Reading a minibinder interface, one mutation at a time

A tyrosine on a loop, offering both an aromatic ring and a hydroxyl group, marks this largely helical site on a contact-dependent growth inhibition system immunity protein from Microbulbifer. Every structure and binding outcome here comes from computation, and none has been measured in the laboratory.

Target sequence: MNKKYPALFNLLAGSFYQCWYEYDHRSSDEILYDSISQSTDEEIFLALKEVEKIISSAGSDADFGKILGRDIGCNYNPSDDGLSNLDWLLKVKRVLEERRKENGQVHK

Starting binder, 68 residues: SEEEKEAEIEAQVKILYAMINESIAMAKTNKDKLEKSSDSKEKEEAEEAILSLMKYVKSLYHQIYLLQ

The predicted pose of the binder on its target:
Amino acid sequence: MNKKYPALFNLLAGSFYQCWYEYDHRSSDEILYDSISQSTDEEIFLALKEVEKIISSAGSDADFGKILGRDIGCNYNPSDDGLSNLDWLLKVKRVLEERRKENGQVHK
Amino acid sequence: SEEEKEAEIEAQVKILYAMINESIAMAKTNKDKLEKSSDSKEKEEAEEAILSLMKYVKSLYHQIYLLQ
């Protein structure tokens, strides 16, 4: 249990595996939405707590990049889509929040 | 002991990453077939193999998550 962000590892590392862009036809947005749509309510809750902790840790954008690549194992580089690492982490947070609201309205 | 259990988990995680690396290498072999073949059936089989390998890779990452 050495991963600092196990829920984000579960959400992101397998979906953005090594060289994913060579084999996956989908955009990074499509991949992210799909991974979250297949996640359980608990996985979403834990991932949301982790991403909030990262964002609140207040680092440089380079620090956020190290967290994504080294600590989470995400092989997606947000700059390839013109995003800072923080911009993308904020997107991840937003998509998780939206999914959680959808689940709360239907399932609680 | 806790040290022995952690070492066993670390060894299992290393095996899972090795399996991931092997699966990605197999996907590369199939991508080369897809790009070079003139046989539509061979190309279809290569595409299916790549998709299966990537699903398998995702399952291997999930197994690593469960161990950690």

The binder begins with two helices facing the target. Its first helix meets the target's Glu22 and Tyr23, while its second runs from the target's Tyr23 and Tyr17 past Gly14, Ala13, Asn10 and Phe9 to Pro6. Each variant carries a mutation in the binder and is compared with the baseline, the best design up to that point.

1. Claim: the E6D variant and the baseline are predicted to bind about equally. True or false? Prediction: True, about equally. Position 6, in the binder's first helix, makes no lasting contact with the target as either glutamate or the shorter aspartate. The binder's terminal Gln68 loses touch with the target's Lys3, apparently at little cost. The starting design remains the baseline.

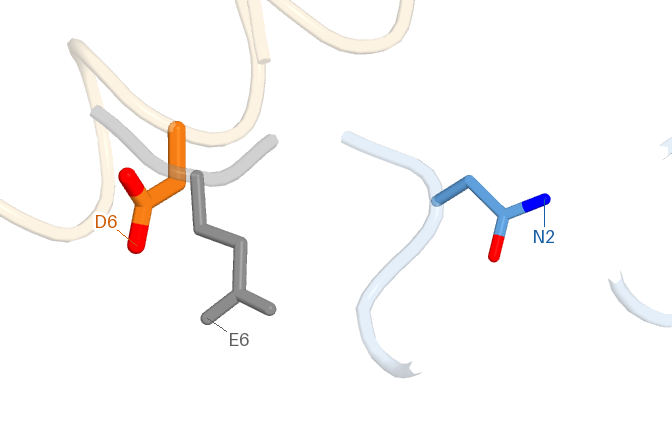
E6D near the target's Asn2, with the old side chain in gray, the new one in orange and target residues in blue. Throughout, dashed lines are the polar contacts of just the one model drawn; the text goes by what most predictions agree on, which may be fewer bonds.

2. What's the verdict on M54Q? Prediction: Favourable, with improved binding. In the binder's second helix, Met54 lies against the target's Tyr17 and Tyr23. Gln54 still rests on Tyr17 but adds hydrogen bonds to that residue and to the backbone of Tyr23. An amide on a side chain of similar reach probably satisfies polar groups that methionine cannot. The binder's Ile24 also gains contact with Tyr17, and its Lys58 is no longer close to the target's like-charged Arg26. M54Q joins the baseline.

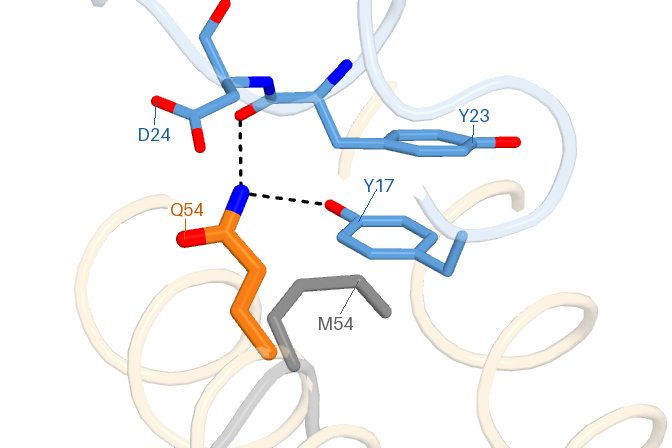
M54Q with the target's Tyr17, Tyr23 and Asp24.

3. If we swap in E35D, does the binder hold onto the target any differently? Prediction: Yes, its hold weakens. Neither Glu35 nor Asp35 in the first helix keeps up a contact with the target, yet the binder's Lys31, a turn away, loses its hydrogen bond to the backbone of the target's Glu22. Aspartate suits helices less well than glutamate and may disturb this stretch, though that is only an inference. Glu35 stays.

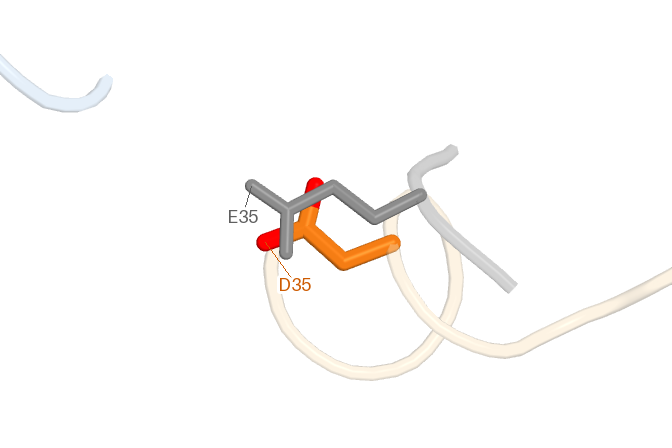
E35D, with no target residue near enough to be drawn.

4. Does Y65S reduce the binder's affinity for the target? Prediction: Yes, it reduces it greatly. Tyr65, near the end of the second helix, spreads its ring across the target's Pro6, Phe9 and Asn10. With serine there, the binder cannot be placed on the target with confidence, so no new contacts can be described. A small polar side chain is presumably unable to cover this largely nonpolar patch. The baseline keeps Tyr65.

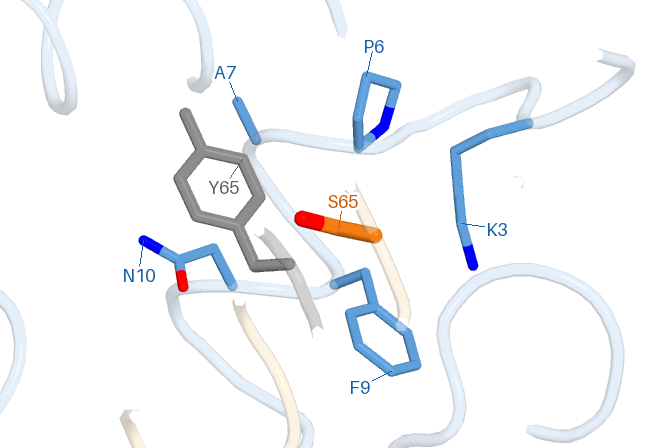
Y65S with the target's Lys3, Pro6, Ala7, Phe9 and Asn10.

5. Will K36S let the binder engage the target more strongly? Prediction: No, about as strongly. Position 36 in the first helix stays out of the interface with either side chain, which likely explains why giving up a long, positively charged residue makes so little difference. The mutation is not carried forward.

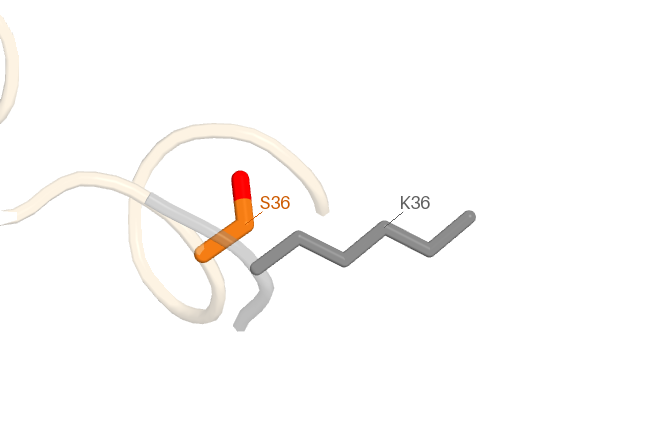
K36S, with no target residue close enough to appear.

6. Claim: the A27M variant and the baseline are predicted to bind about equally. True or false? Prediction: False; the variant binds far better. From the first helix, the small Ala27 reaches only the target's Tyr23, whereas Met27 touches both Tyr23 and Tyr17. Methionine is long, flexible and comfortable against aromatic rings, so it plausibly fills space that alanine leaves empty beside these tyrosines. The baseline now carries A27M + M54Q.

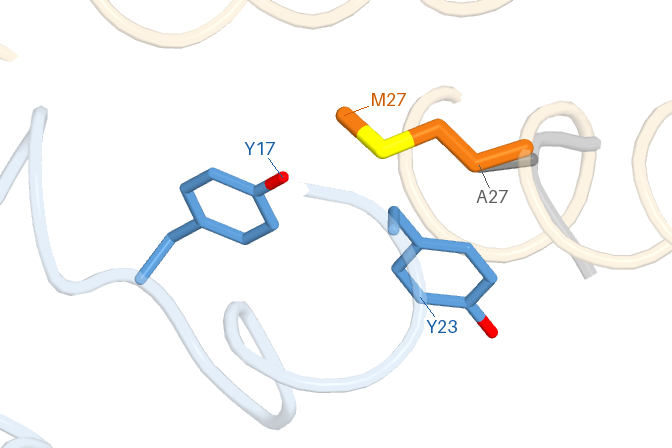
A27M with the target's Tyr17 and Tyr23.

7. What's the verdict on K58D? Prediction: Unfavourable, with much weaker binding. In the current baseline, Lys58 of the second helix lies over the target's Gly14 and forms a hydrogen bond with its Gln38. Asp58 only grazes Gly14 and Ser15. The binder's Lys28 also loses contact with the target's Tyr23, and its Gln54 no longer rests against Tyr17. Aspartate is probably too short to cover this surface, and its negative charge may be unwelcome near the target's Asp34. Lys58 is retained.

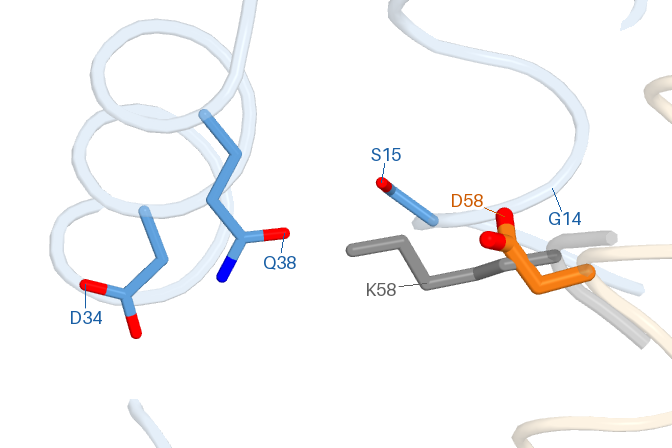
K58D with the target's Gly14, Ser15, Asp34 and Gln38.

8. If we swap in I50W, does the binder hold onto the target any differently? Prediction: Yes, it holds on far less well. Ile50, in the second helix, now only brushes the target's Tyr23. Trp50 forms a hydrogen bond to the Tyr23 backbone and lies against Tyr23, Asp24 and His25. However, the binder's Met27 comes away from Tyr23, and its Gln54 loses both its hydrogen bond and its packing with Tyr17. The bulky ring seems to win its contacts by displacing more valuable ones. Ile50 stays.

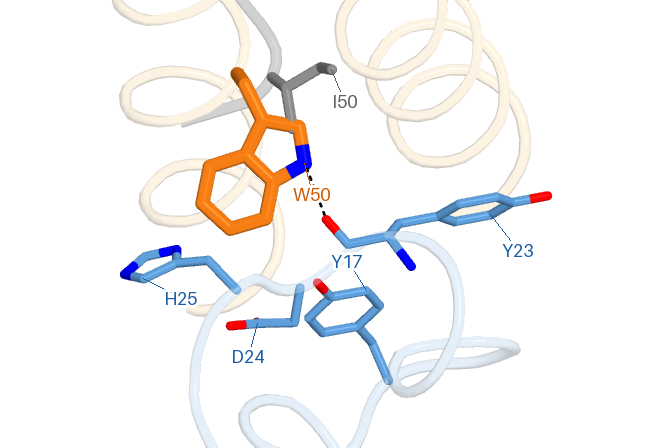
I50W with the target's Tyr17, Tyr23, Asp24 and His25.

9. Does I24D reduce the binder's affinity for the target? Prediction: Yes, and by a large margin. Ile24 in the first helix provides a nonpolar surface for the target's Tyr17. With aspartate in its place, the modelled complex is too uncertain to read contacts from. A likely reason is that a carboxylate is costly to remove from water and makes a poor partner for an aromatic face. The baseline is unchanged.

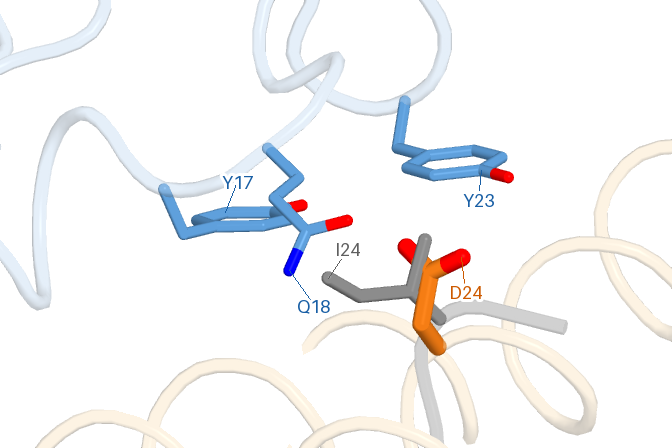
I24D with the target's Tyr17, Gln18 and Tyr23.

10. Will K58R let the binder engage the target more strongly? Prediction: No, about as strongly. Arg58 keeps lysine's contact with the target's Gly14 and adds Ser15, but gives up the hydrogen bond to Gln38 and sits close to the like-charged Arg26. Elsewhere, the binder's Lys31 gains a salt bridge to the target's Glu22. These changes may offset each other. Taken with K58D, this suggests that length and positive charge matter more here than that particular hydrogen bond. Lys58 remains.

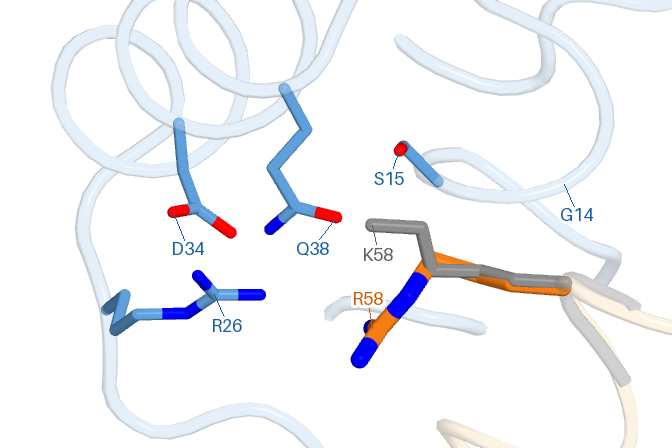
K58R with the target's Gly14, Ser15, Arg26, Asp34 and Gln38.

11. Claim: the Q54D variant and the baseline are predicted to bind about equally. True or false? Prediction: False; the variant binds worse. Asp54 preserves the hydrogen bond to the target's Tyr17, but not glutamine's packing against it or the bond to the Tyr23 backbone. The binder's Lys28 leaves Tyr23, and its Lys58 loses the target's Gln38 and nears Arg26, although its Tyr61 gains contact with Tyr17. The shorter, charged side chain appears unable to link the two tyrosines. Gln54 is kept.

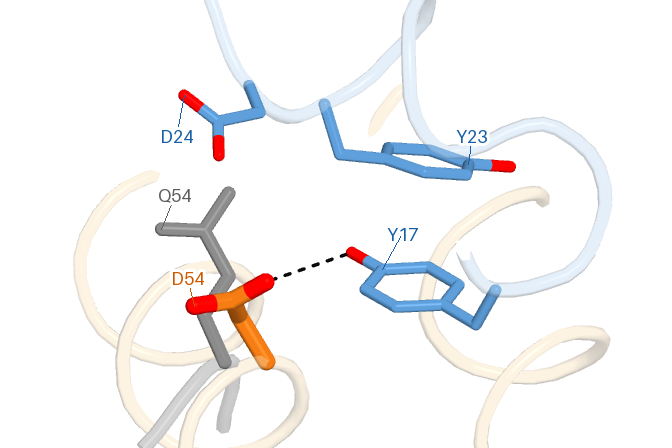
Q54D with the target's Tyr17, Tyr23 and Asp24.

12. What's the verdict on Y65G? Prediction: Unfavourable, and binding is far weaker. Where Tyr65 covers the target's Pro6, Phe9 and Asn10, Gly65 scarcely reaches the latter two. The binder's His62 and Lys58 lose their hydrogen bonds to the target's Asn10 and Gln38, and its Lys28 leaves Tyr23, while its Tyr61 picks up Tyr17. Glycine may loosen the helix, but since serine also fares badly, the missing ring is the simpler explanation. Tyr65 stays.

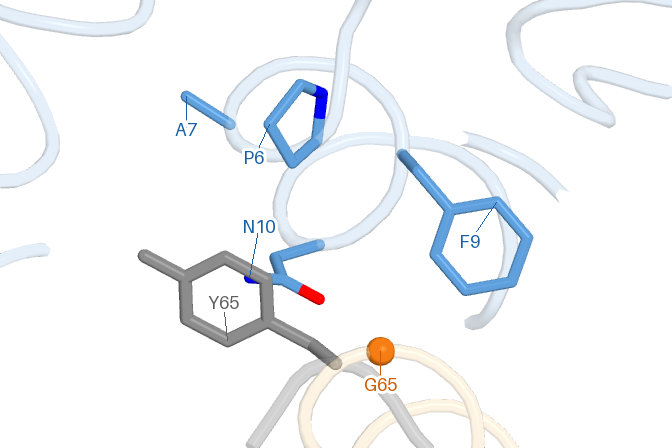
Y65G with the target's Pro6, Ala7, Phe9 and Asn10.

13. If we swap in Q54L, does the binder hold onto the target any differently? Prediction: Yes, it loses much of its hold. Leu54 still leans on the target's Tyr17 but cannot form glutamine's hydrogen bonds to Tyr17 and the Tyr23 backbone. The binder's Ile24 and Val57 also part from Tyr17, and its Lys28 from Tyr23. Together with methionine and aspartate, leucine suggests that this position needs both reach and a polar tip. The baseline keeps Gln54.

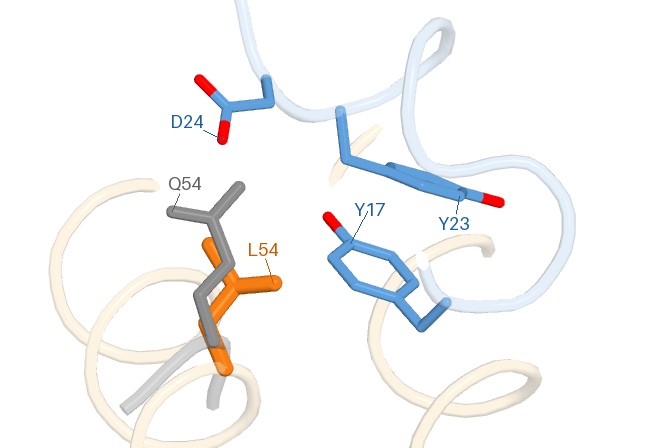
Q54L with the target's Tyr17, Tyr23 and Asp24.

14. Does I50F reduce the binder's affinity for the target? Prediction: Yes, it reduces it sharply. Phe50 makes fuller contact with the target's Tyr23 than Ile50 does, but the binder's Met27 loses that tyrosine. The binder's Lys31 and Gln54 also lose their hydrogen bonds to the backbone of the target's Glu22 and Tyr23, respectively. As with tryptophan, an aromatic ring here seems to crowd out the neighbouring interactions. Ile50 is retained.

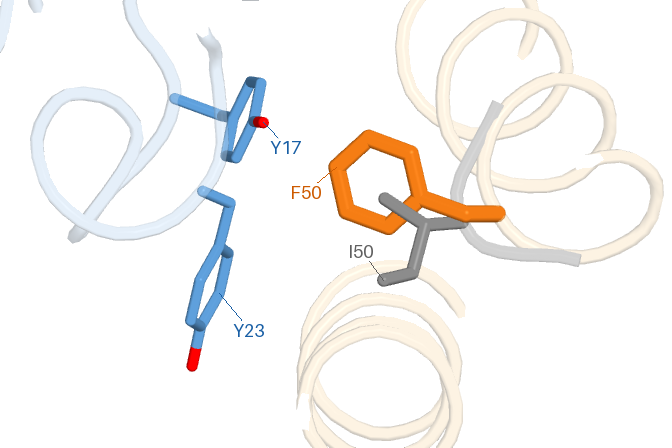
I50F with the target's Tyr17 and Tyr23.

15. Will H62R let the binder engage the target more strongly? Prediction: No, about as strongly. His62 in the second helix forms a hydrogen bond with the target's Asn10. Arg62 keeps that bond and adds a salt bridge to the target's Glu43, while the binder's Lys58 loses its bond to Gln38. The exchange may be even, and salt bridges exposed to water often contribute little. His62 remains.

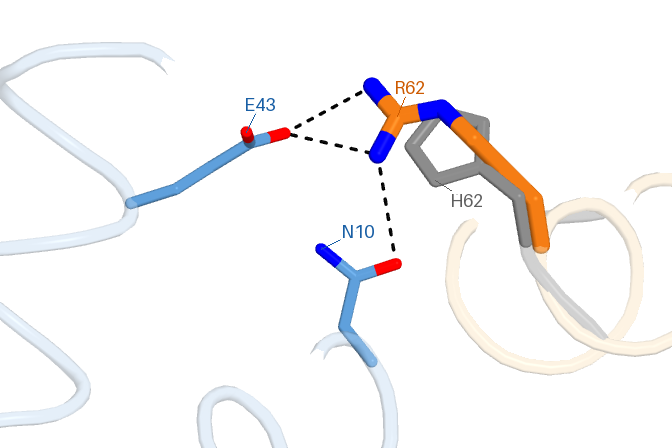
H62R with the target's Asn10 and Glu43.

16. Claim: the V57I variant and the baseline are predicted to bind about equally. True or false? Prediction: True, about equally. Val57 and Ile57 both sit against the target's Tyr17 from the second helix. Each is branched and nonpolar, and isoleucine's extra carbon seems to fit without finding a new partner. The baseline keeps Val57.

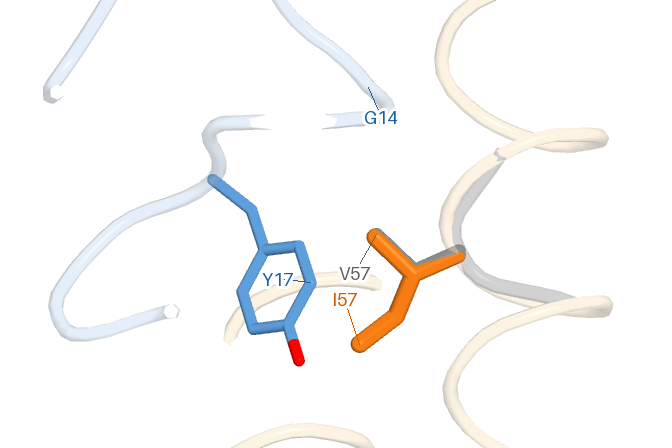
V57I with the target's Gly14 and Tyr17.

The best design overall is A27M + M54Q. It is predicted to bind far better than the starting design, and its interface is modelled with confidence.

Final sequence: SEEEKEAEIEAQVKILYAMINESIAMMKTNKDKLEKSSDSKEKEEAEEAILSLQKYVKSLYHQIYLLQ

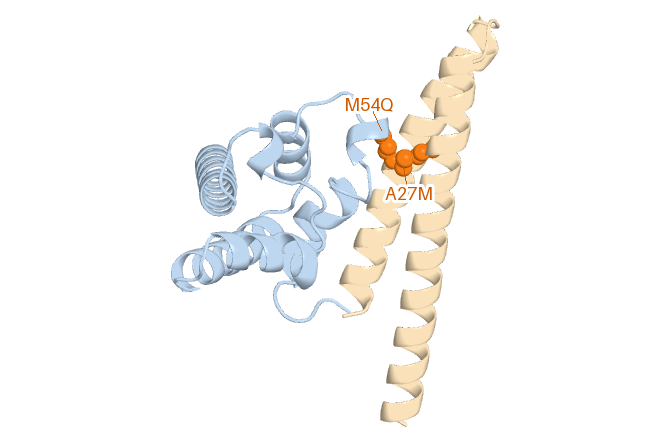
The whole final complex, with the target in pale blue, the binder in pale orange and the side chains that differ from the start as orange spheres.

The predictions favour a binder that fits closely around the target's Tyr17 and Tyr23. That means a long, flexible, nonpolar side chain such as methionine at binder position 27, and glutamine at 54 to form hydrogen bonds with Tyr17 and the Tyr23 backbone. Nonpolar support for Tyr17 comes from isoleucine at 24 and either valine or isoleucine at 57.

Further along the second helix, they favour lysine or arginine at 58 over the target's Gly14, histidine or arginine at 62 to bond with its Asn10, and a large ring such as tyrosine at 65 to cover its Pro6 and Phe9. The binder's Lys28 and Lys31 by the target's Glu22 and Tyr23, and its Tyr61 and Ile64 by Phe9, complete the modelled interface, though no variant tests them directly.

The predictions argue against aspartate at binder positions 24, 54 and 58, and even at 35 outside the interface. They also disfavour methionine or leucine at 54, tiny side chains at 65, and bulky aromatics at 50, where added contact comes at the expense of the fit around the target's two tyrosines.